# Nanobody variants against the ribonuclease P protein component

The target is the ribonuclease P protein component from Bacillota.

Target sequence: MSKLITIKSNREFQNVYRKGKYAVSKSLTVYMLPNNLDFNRIGITASKNYGKSVKRNRIRRLIRESYRAIHENLKTGYDFVIVARKRNENDEPNFHKTYRELRYLFKTLDVLDRK

Starting nanobody, numbered sequentially along the chain: QLQLQESGPGLVKPSETLSLTCTVSGGSVTADDYFWSWIRQPPGKGLEWIGHIFGGEFTNYNPSLKNRVTISVDTSKNQFSLKLSSVTAADTAVYYCARTWGPLDFGGSRGQGTLVTVSS

Co-folded model of the target and the binder:
Amino acid sequence: MSKLITIKSNREFQNVYRKGKYAVSKSLTVYMLPNNLDFNRIGITASKNYGKSVKRNRIRRLIRESYRAIHENLKTGYDFVIVARKRNENDEPNFHKTYRELRYLFKTLDVLDRK
Amino acid sequence: QLQLQESGPGLVKPSETLSLTCTVSGGSVTADDYFWSWIRQPPGKGLEWIGHIFGGEFTNYNPSLKNRVTISVDTSKNQFSLKLSSVTAADTAVYYCARTWGPLDFGGSRGQGTLVTVSS
Repeated sequence: MSKLITIKSNREFQNVYRKGKYAVSKSLTVYMLPNNLDFNRIGITASKNYGKSVKRNRIRRLIRESYRAIHENLKTGYDFVIVARKRNENDEPNFHKTYRELRYLFKTLDVLDRK
Repeated sequence: QLQLQESGPGLVKPSETLSLTCTVSGGSVTADDYFWSWIRQPPGKGLEWIGHIFGGEFTNYNPSLKNRVTISVDTSKNQFSLKLSSVTAADTAVYYCARTWGPLDFGGSRGQGTLVTVSS
């Protein structure tokens, strides 16, 4: 299994937020910025308004596993920041929902490769 | 082999809702690998993206159409549909359904198109 490469510093994280192109769905936002590398890097966050630490850790884990399932089909050379936003009451995340939402966002950003 | 066919009324009165259906064969409207899109071409003008549905669930629409657009699927008939509310003469165009790879992509597989005229 390929290892995920993470964004190393808060400065690099902030550059993606400030300069990056983005797409928004019901519960996720993806920011992307070219990085001039031959691989992709990822940052995953959930806002403090998302929920308690257990809930934030769970959604971060779901996003990470969803990204792991998608990442080999992404164009290379980008930094991605994936943000979990506050969900509606009784909207419980799972892998299937998170995967489909994230895949749609990458498709919308035009970074999924054709097979 | 993928085939796309538009169907629906060719004449719509102002203020009414334009409704078109695309029948798809040779592909699934719920597959999560392509956008299922509506595009139009007003007389003498270029192509305009209306919106799409992806995976039978996720929609996005041209913001210039002011939320007048609804795109939906009927999985049992392998169809996807366009509703455009509150039409005016500016909505007269040839309407195409399409399977597209990228967002705002006009180069994918398209149906033959159907002229819809908005006229009293």

All structures and binding effects described here are predicted by computation, and none has been measured.

## p.Phe54Ser

Phe54, in the binder's CDR2, rests against target Tyr104 and Lys107. With serine in its place, the mutant underperforms the starting parent in silico by a wide margin. It cannot be placed reliably on the target, probably because a small hydroxyl group cannot cover the tyrosine ring and lysine chain as a phenyl ring does.

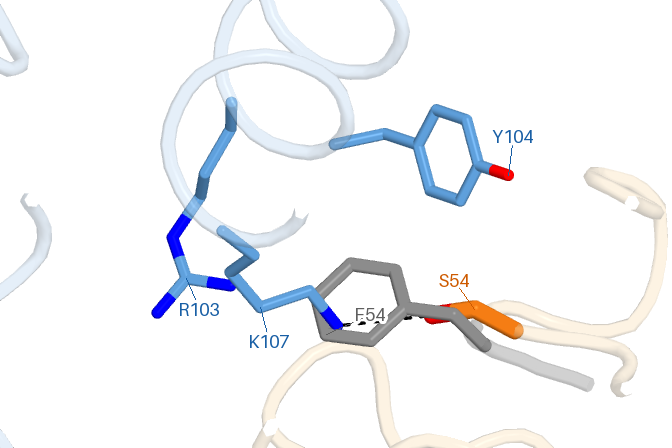
p.Phe54Ser, with the old side chain in gray, the new one in orange, and target Arg103, Tyr104 and Lys107 in blue. In every panel, a dashed line is a polar contact in that particular model; the text goes by what most predictions agree on, which may be fewer bonds.

## p.Trp101Glu

In CDR3, Trp101 lies against target Lys107 and Arg114 and hydrogen-bonds to Lys107 through its backbone. The glutamate mutant is about level with the parent, which is retained. Glu101 trades those contacts for a salt bridge to Arg114, and the charge pair may compensate for the missing ring.

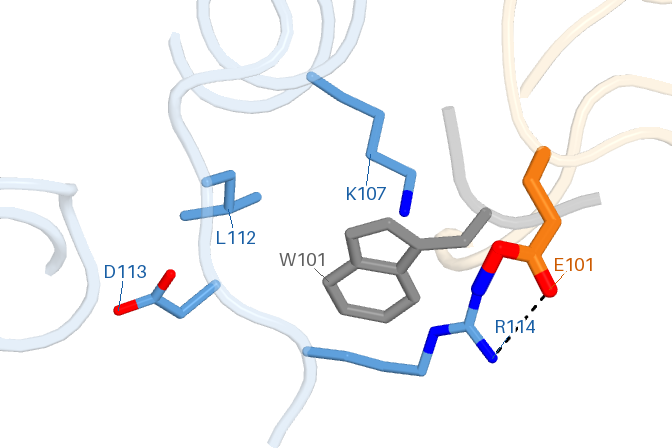
p.Trp101Glu beside target Lys107, Leu112, Asp113 and Arg114.

## p.Asp32Gln

Asp32 of CDR1 makes a backbone hydrogen bond to target Arg103. Changing it to glutamine brings a predicted loss and leaves the binding geometry uncertain. A backbone bond alone does not explain this, but the negative charge may matter beside the target's arginines.

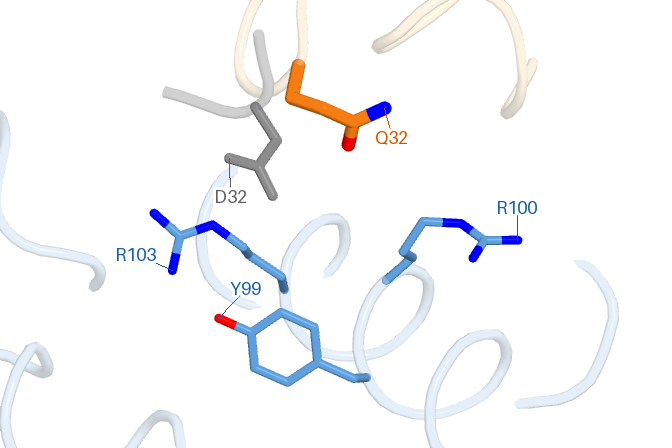
p.Asp32Gln with target Tyr99, Arg100 and Arg103.

## p.His52Val

This change puts valine in place of CDR2 His52, a hydrogen-bond partner of target Tyr104. The mutant is far inferior by the score, and no dependable model of its complex emerges. Valine is shorter and has no polar side-chain atoms, so it probably leaves the tyrosine without a partner.

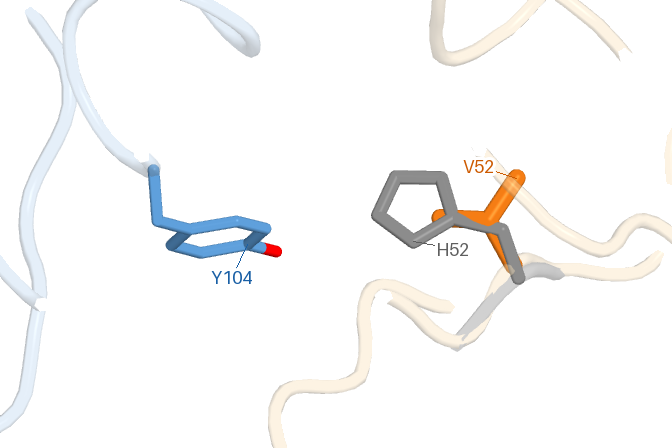
p.His52Val laid onto the parent's pose, with target Tyr104.

## p.Gly102Arg

Gly102 in CDR3 has no consistent contact with the target. The arginine mutant outperforms the parent in silico and becomes the new parent. Arg102 lies along target Asp110 and forms a salt bridge with it, a pairing that appears to outweigh the like charge of nearby target Lys75.

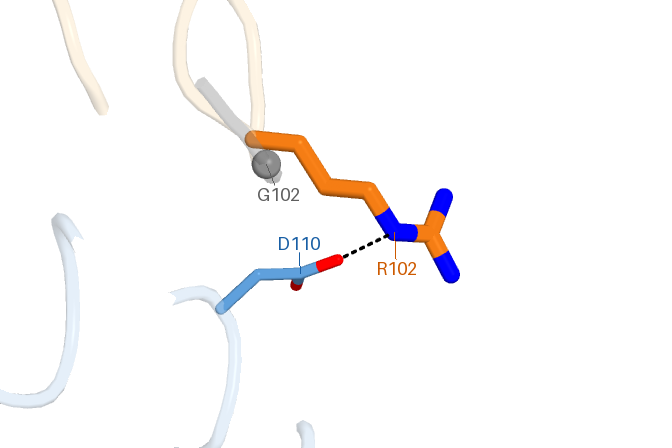
p.Gly102Arg next to target Asp110.

## p.Glu57Trp

Glu57 of CDR2 forms a salt bridge with target Arg100. Tryptophan here produces a large predicted loss, and the mutant has no trustworthy placement. Removal of the charge pair is a likely cause, although the bulk of the indole may contribute.

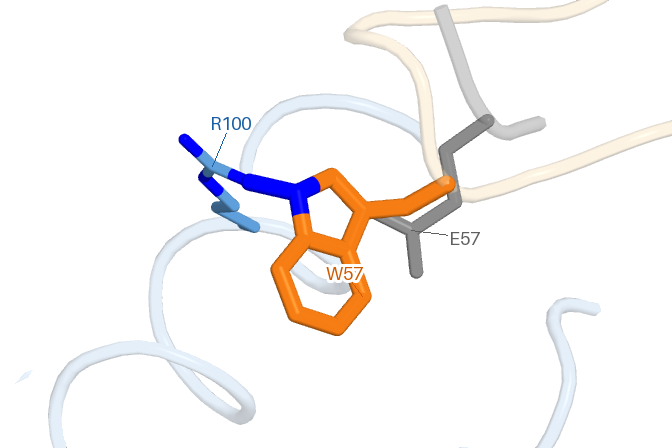
p.Glu57Trp next to target Arg100.

## p.Asp33Met

In the current parent, CDR1 Asp33 has a salt bridge to target Arg103 and a backbone hydrogen bond to target Lys107. The methionine mutant is inferior by the score. Met33 keeps only the backbone bond, while binder Asp32 shifts its salt bridge from target Arg100 to Arg103. One aspartate apparently cannot do the work of both.

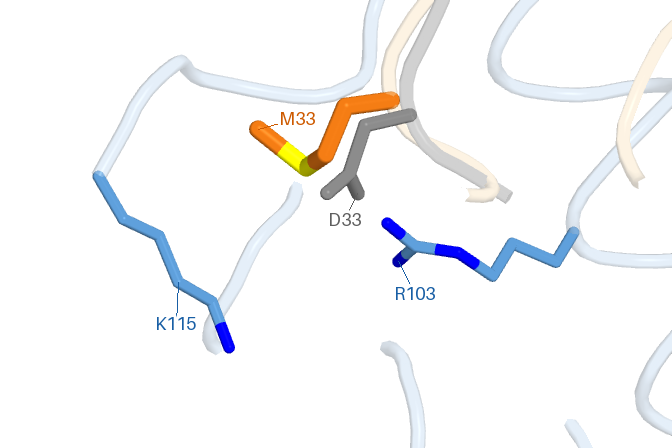
p.Asp33Met with target Arg103 and Lys115.

## p.Asn60Ala

Asn60 in CDR2 only grazes target Tyr104. Shortening it to alanine yields a predicted gain, and the change is carried forward. Ala60 is just as marginal a neighbor of Tyr104, so the contacts do not account for the improvement.

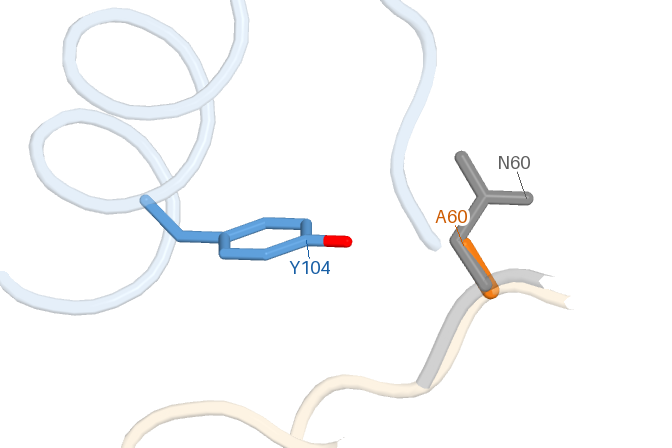
p.Asn60Ala near target Tyr104.

## p.Thr100Ser

Serine replaces CDR3 Thr100, which makes no lasting contact with the target. This mutant is superior by the score and takes over as the parent. Ser100 also stays clear of the target, but binder Pro103 gains contact with target Asp110. Removing the methyl group may let the loop settle differently.

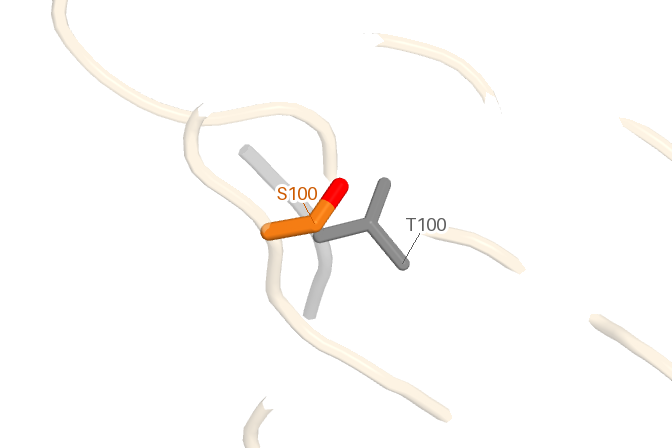
p.Thr100Ser, with no target residue close enough to be drawn.

## p.Trp101Lys

Binder Trp101 now leans on target Arg114 and retains its backbone hydrogen bond to target Lys107. With lysine here, the mutant underperforms in silico. That bond survives, but the Arg114 contact disappears, as does the backbone bond from binder Asp33 to Lys107. A positive side chain is probably a poor match for these basic neighbors.

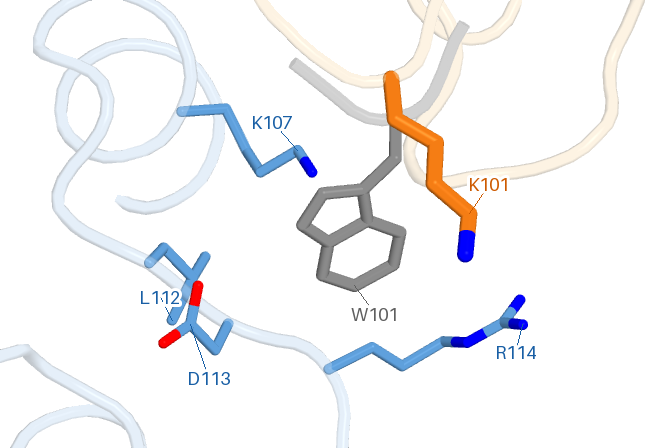
p.Trp101Lys with target Lys107, Leu112, Asp113 and Arg114.

## p.Trp101Pro

The same binder tryptophan, in contact with target Lys107 and Arg114, is changed to proline. The result is a predicted loss. Pro101 keeps the backbone bond to Lys107 but loses Arg114, and binder Asp33 again loses its bond to Lys107. Together, the mutants at this position suggest that engaging Arg114 matters, whether through a ring or an opposite charge.

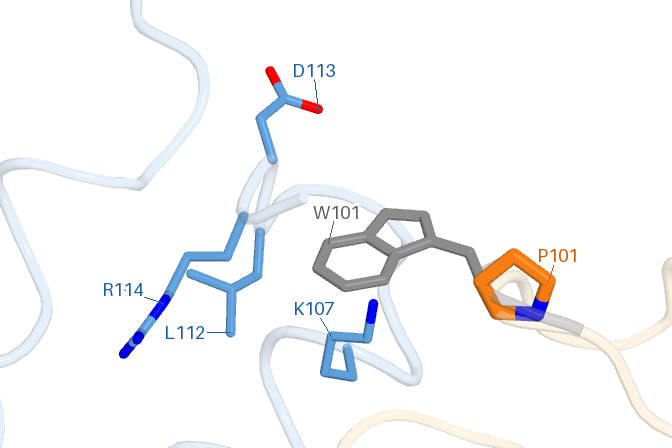
p.Trp101Pro alongside target Lys107, Leu112, Asp113 and Arg114.

## p.Thr59Tyr

Thr59 of CDR2 makes only glancing contact with target Tyr104. Tyrosine leaves the score essentially unchanged and is not adopted. The larger side chain engages Tyr104 no further, which suggests that this position is peripheral to the interface.

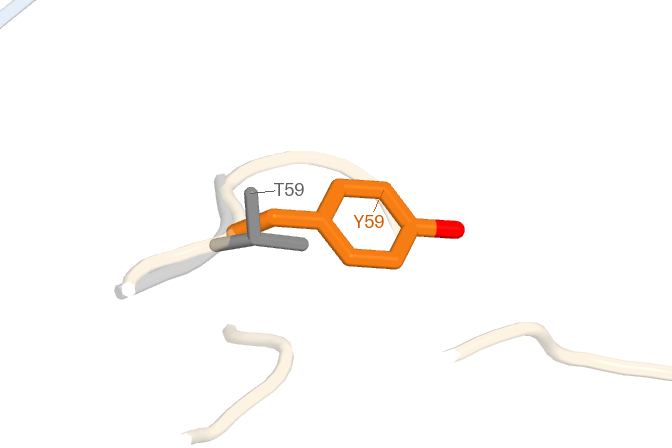
p.Thr59Tyr, with no target residue near enough to appear.

## p.Phe58Gln

Phe58 in CDR2 spans target Arg100, Glu101 and Tyr104. The glutamine mutant heavily underperforms the parent in silico. Gln58 still meets Tyr104 and adds a hydrogen bond to the backbone of target Lys26, but it gives up Arg100 and Glu101. The polar bond seems a poor substitute for a broad ring lying across the helix.

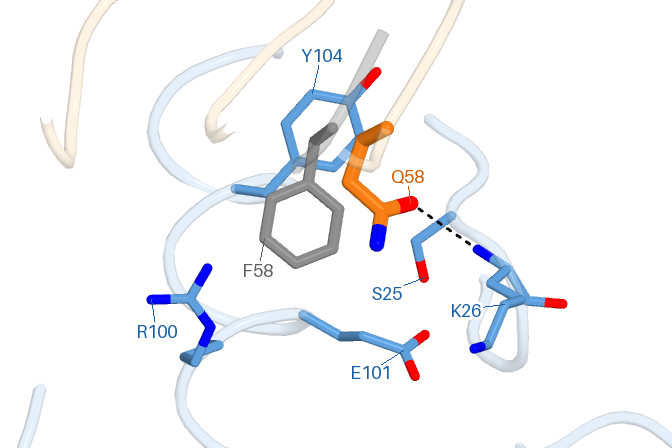
p.Phe58Gln among target Ser25, Lys26, Arg100, Glu101 and Tyr104.

## p.Pro103Asn

Pro103 of CDR3 sits against target Thr108 and Asp110. Asparagine gives neither a predicted gain nor a loss, so proline stays. Asn103 remains against Thr108 and hydrogen-bonds to its backbone, which may offset the lost contact with Asp110.

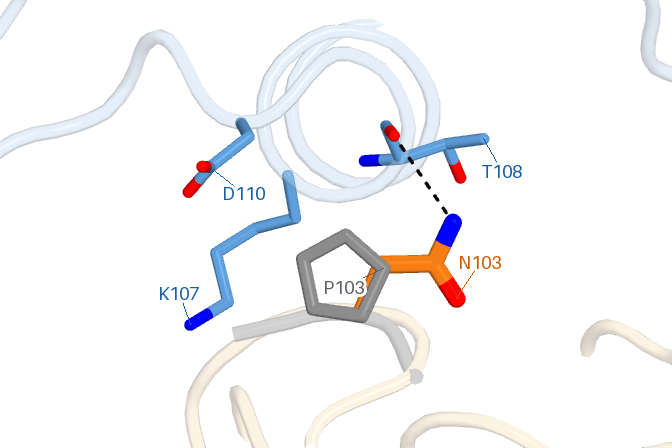
p.Pro103Asn with target Lys107, Thr108 and Asp110.

## p.Phe58Trp

Tryptophan replaces binder Phe58, which covers target Arg100, Glu101 and Tyr104. The mutant is comparable to the parent by the score and is not carried forward. Trp58 covers the same residues, although binder Asp33 loses its salt bridge to target Arg103. An aromatic face appears to be what counts, with no net benefit from a larger one.

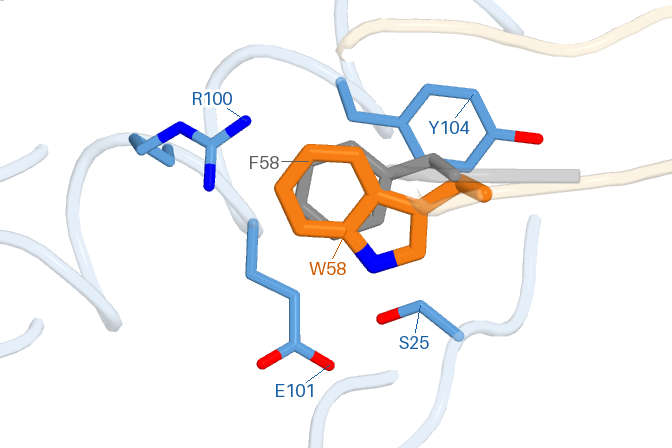
p.Phe58Trp among target Ser25, Arg100, Glu101 and Tyr104.

## p.Pro103Lys

Binder Pro103, which contacts target Thr108 and Asp110, is changed to lysine. In silico the mutant roughly matches the parent, which remains in place. Lys103 only brushes Thr108, while binder Trp101 gains packing against target Lys107. As with asparagine, the outcome suggests that proline's own contacts are dispensable.

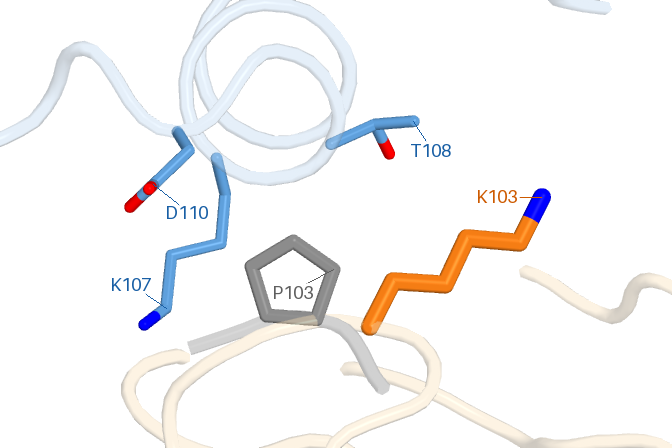
p.Pro103Lys beside target Lys107, Thr108 and Asp110.

## p.Arg102Tyr

Binder Arg102 lies against target Asp110 and pairs with its charge. Changing it to tyrosine causes a large predicted loss. Tyr102 rests on target Arg114 instead of Asp110. Since neither glycine nor tyrosine can form the salt bridge, charge pairing is the likely source of arginine's advantage.

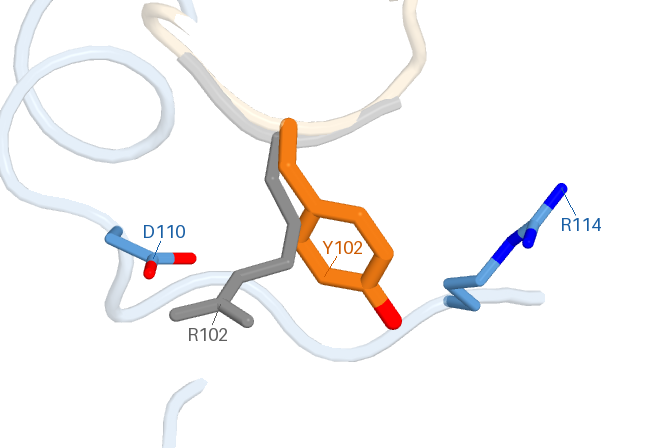
p.Arg102Tyr with target Asp110 and Arg114.

## p.Asp33Gln

Glutamine replaces binder Asp33, which has a salt bridge to target Arg103 and a backbone hydrogen bond to target Lys107. By the score, the mutant is inferior to the parent. Gln33 preserves only the backbone bond. Both this polar residue and nonpolar methionine fall short, which points to the missing negative charge.

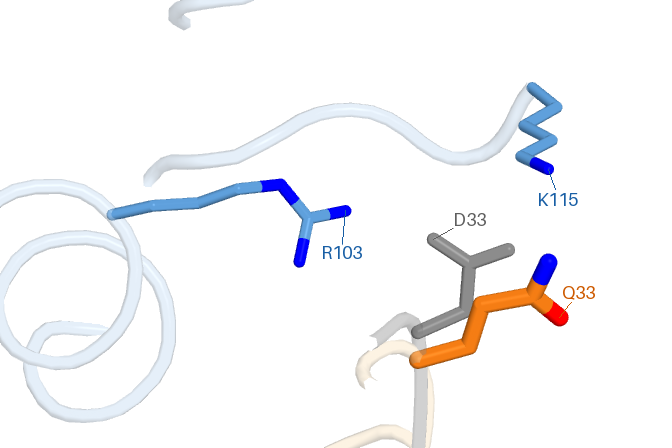
p.Asp33Gln near target Arg103 and Lys115.

## p.Phe54Asp

Binder Phe54, seated against target Tyr104 and Lys107, is changed to aspartate. The mutant is far inferior by the score, and its position on the target is unresolved. Although aspartate could in principle pair with the lysine, this result and the serine mutant both suggest that the site needs a large nonpolar surface.

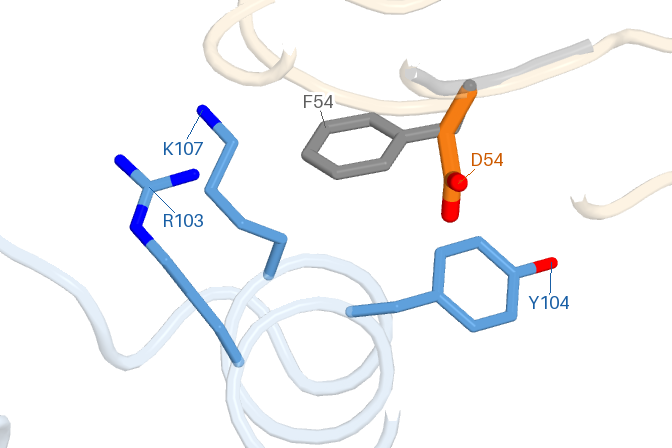
p.Phe54Asp laid onto the parent's pose, with target Arg103, Tyr104 and Lys107.

## p.Asn60Ala, p.Thr100Ser and p.Gly102Arg together

The best design of the series carries p.Asn60Ala, p.Thr100Ser and p.Gly102Arg. It outperforms the starting nanobody in silico by a wide margin, and its interface is predicted with confidence.

Final sequence: QLQLQESGPGLVKPSETLSLTCTVSGGSVTADDYFWSWIRQPPGKGLEWIGHIFGGEFTAYNPSLKNRVTISVDTSKNQFSLKLSSVTAADTAVYYCARSWRPLDFGGSRGQGTLVTVSS

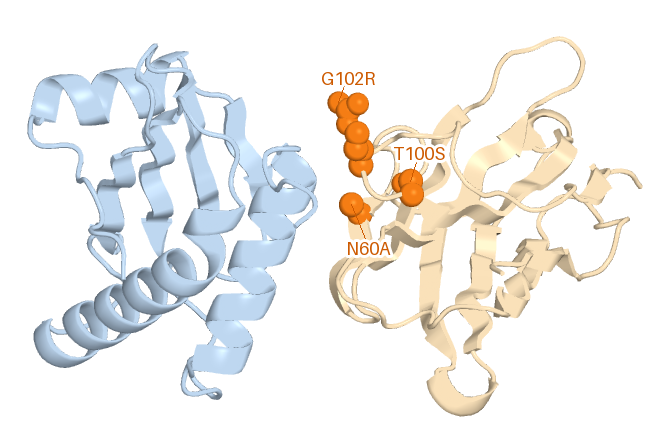
The whole final complex, with the target in pale blue, the binder in pale orange and the side chains that differ from the start as orange spheres.

The predictions favor a binder that covers the target helix around Tyr104 with rings and matches the surrounding charges. Binder Phe35, which is not varied, and Phe54 lie against target Tyr104 and Lys107, while binder His52 hydrogen-bonds to the tyrosine. Binder position 58 accepts phenylalanine or tryptophan. Acidic side chains are favored at binder positions 32, 33 and 57, facing target Arg100 and Arg103, and arginine is favored at binder position 102, facing target Asp110.

Binder position 101 does best with a side chain that engages target Arg114, either tryptophan or, in the starting background, glutamate. The smaller Ala60 and Ser100 are favored in the binder without making new contacts of their own, and its positions 59 and 103 tolerate the changes tried.

The predictions argue against replacing binder Phe54 or Phe58 with polar, nonaromatic residues, removing the hydrogen bond of His52, neutralizing the paired charges, or placing lysine or proline at position 101.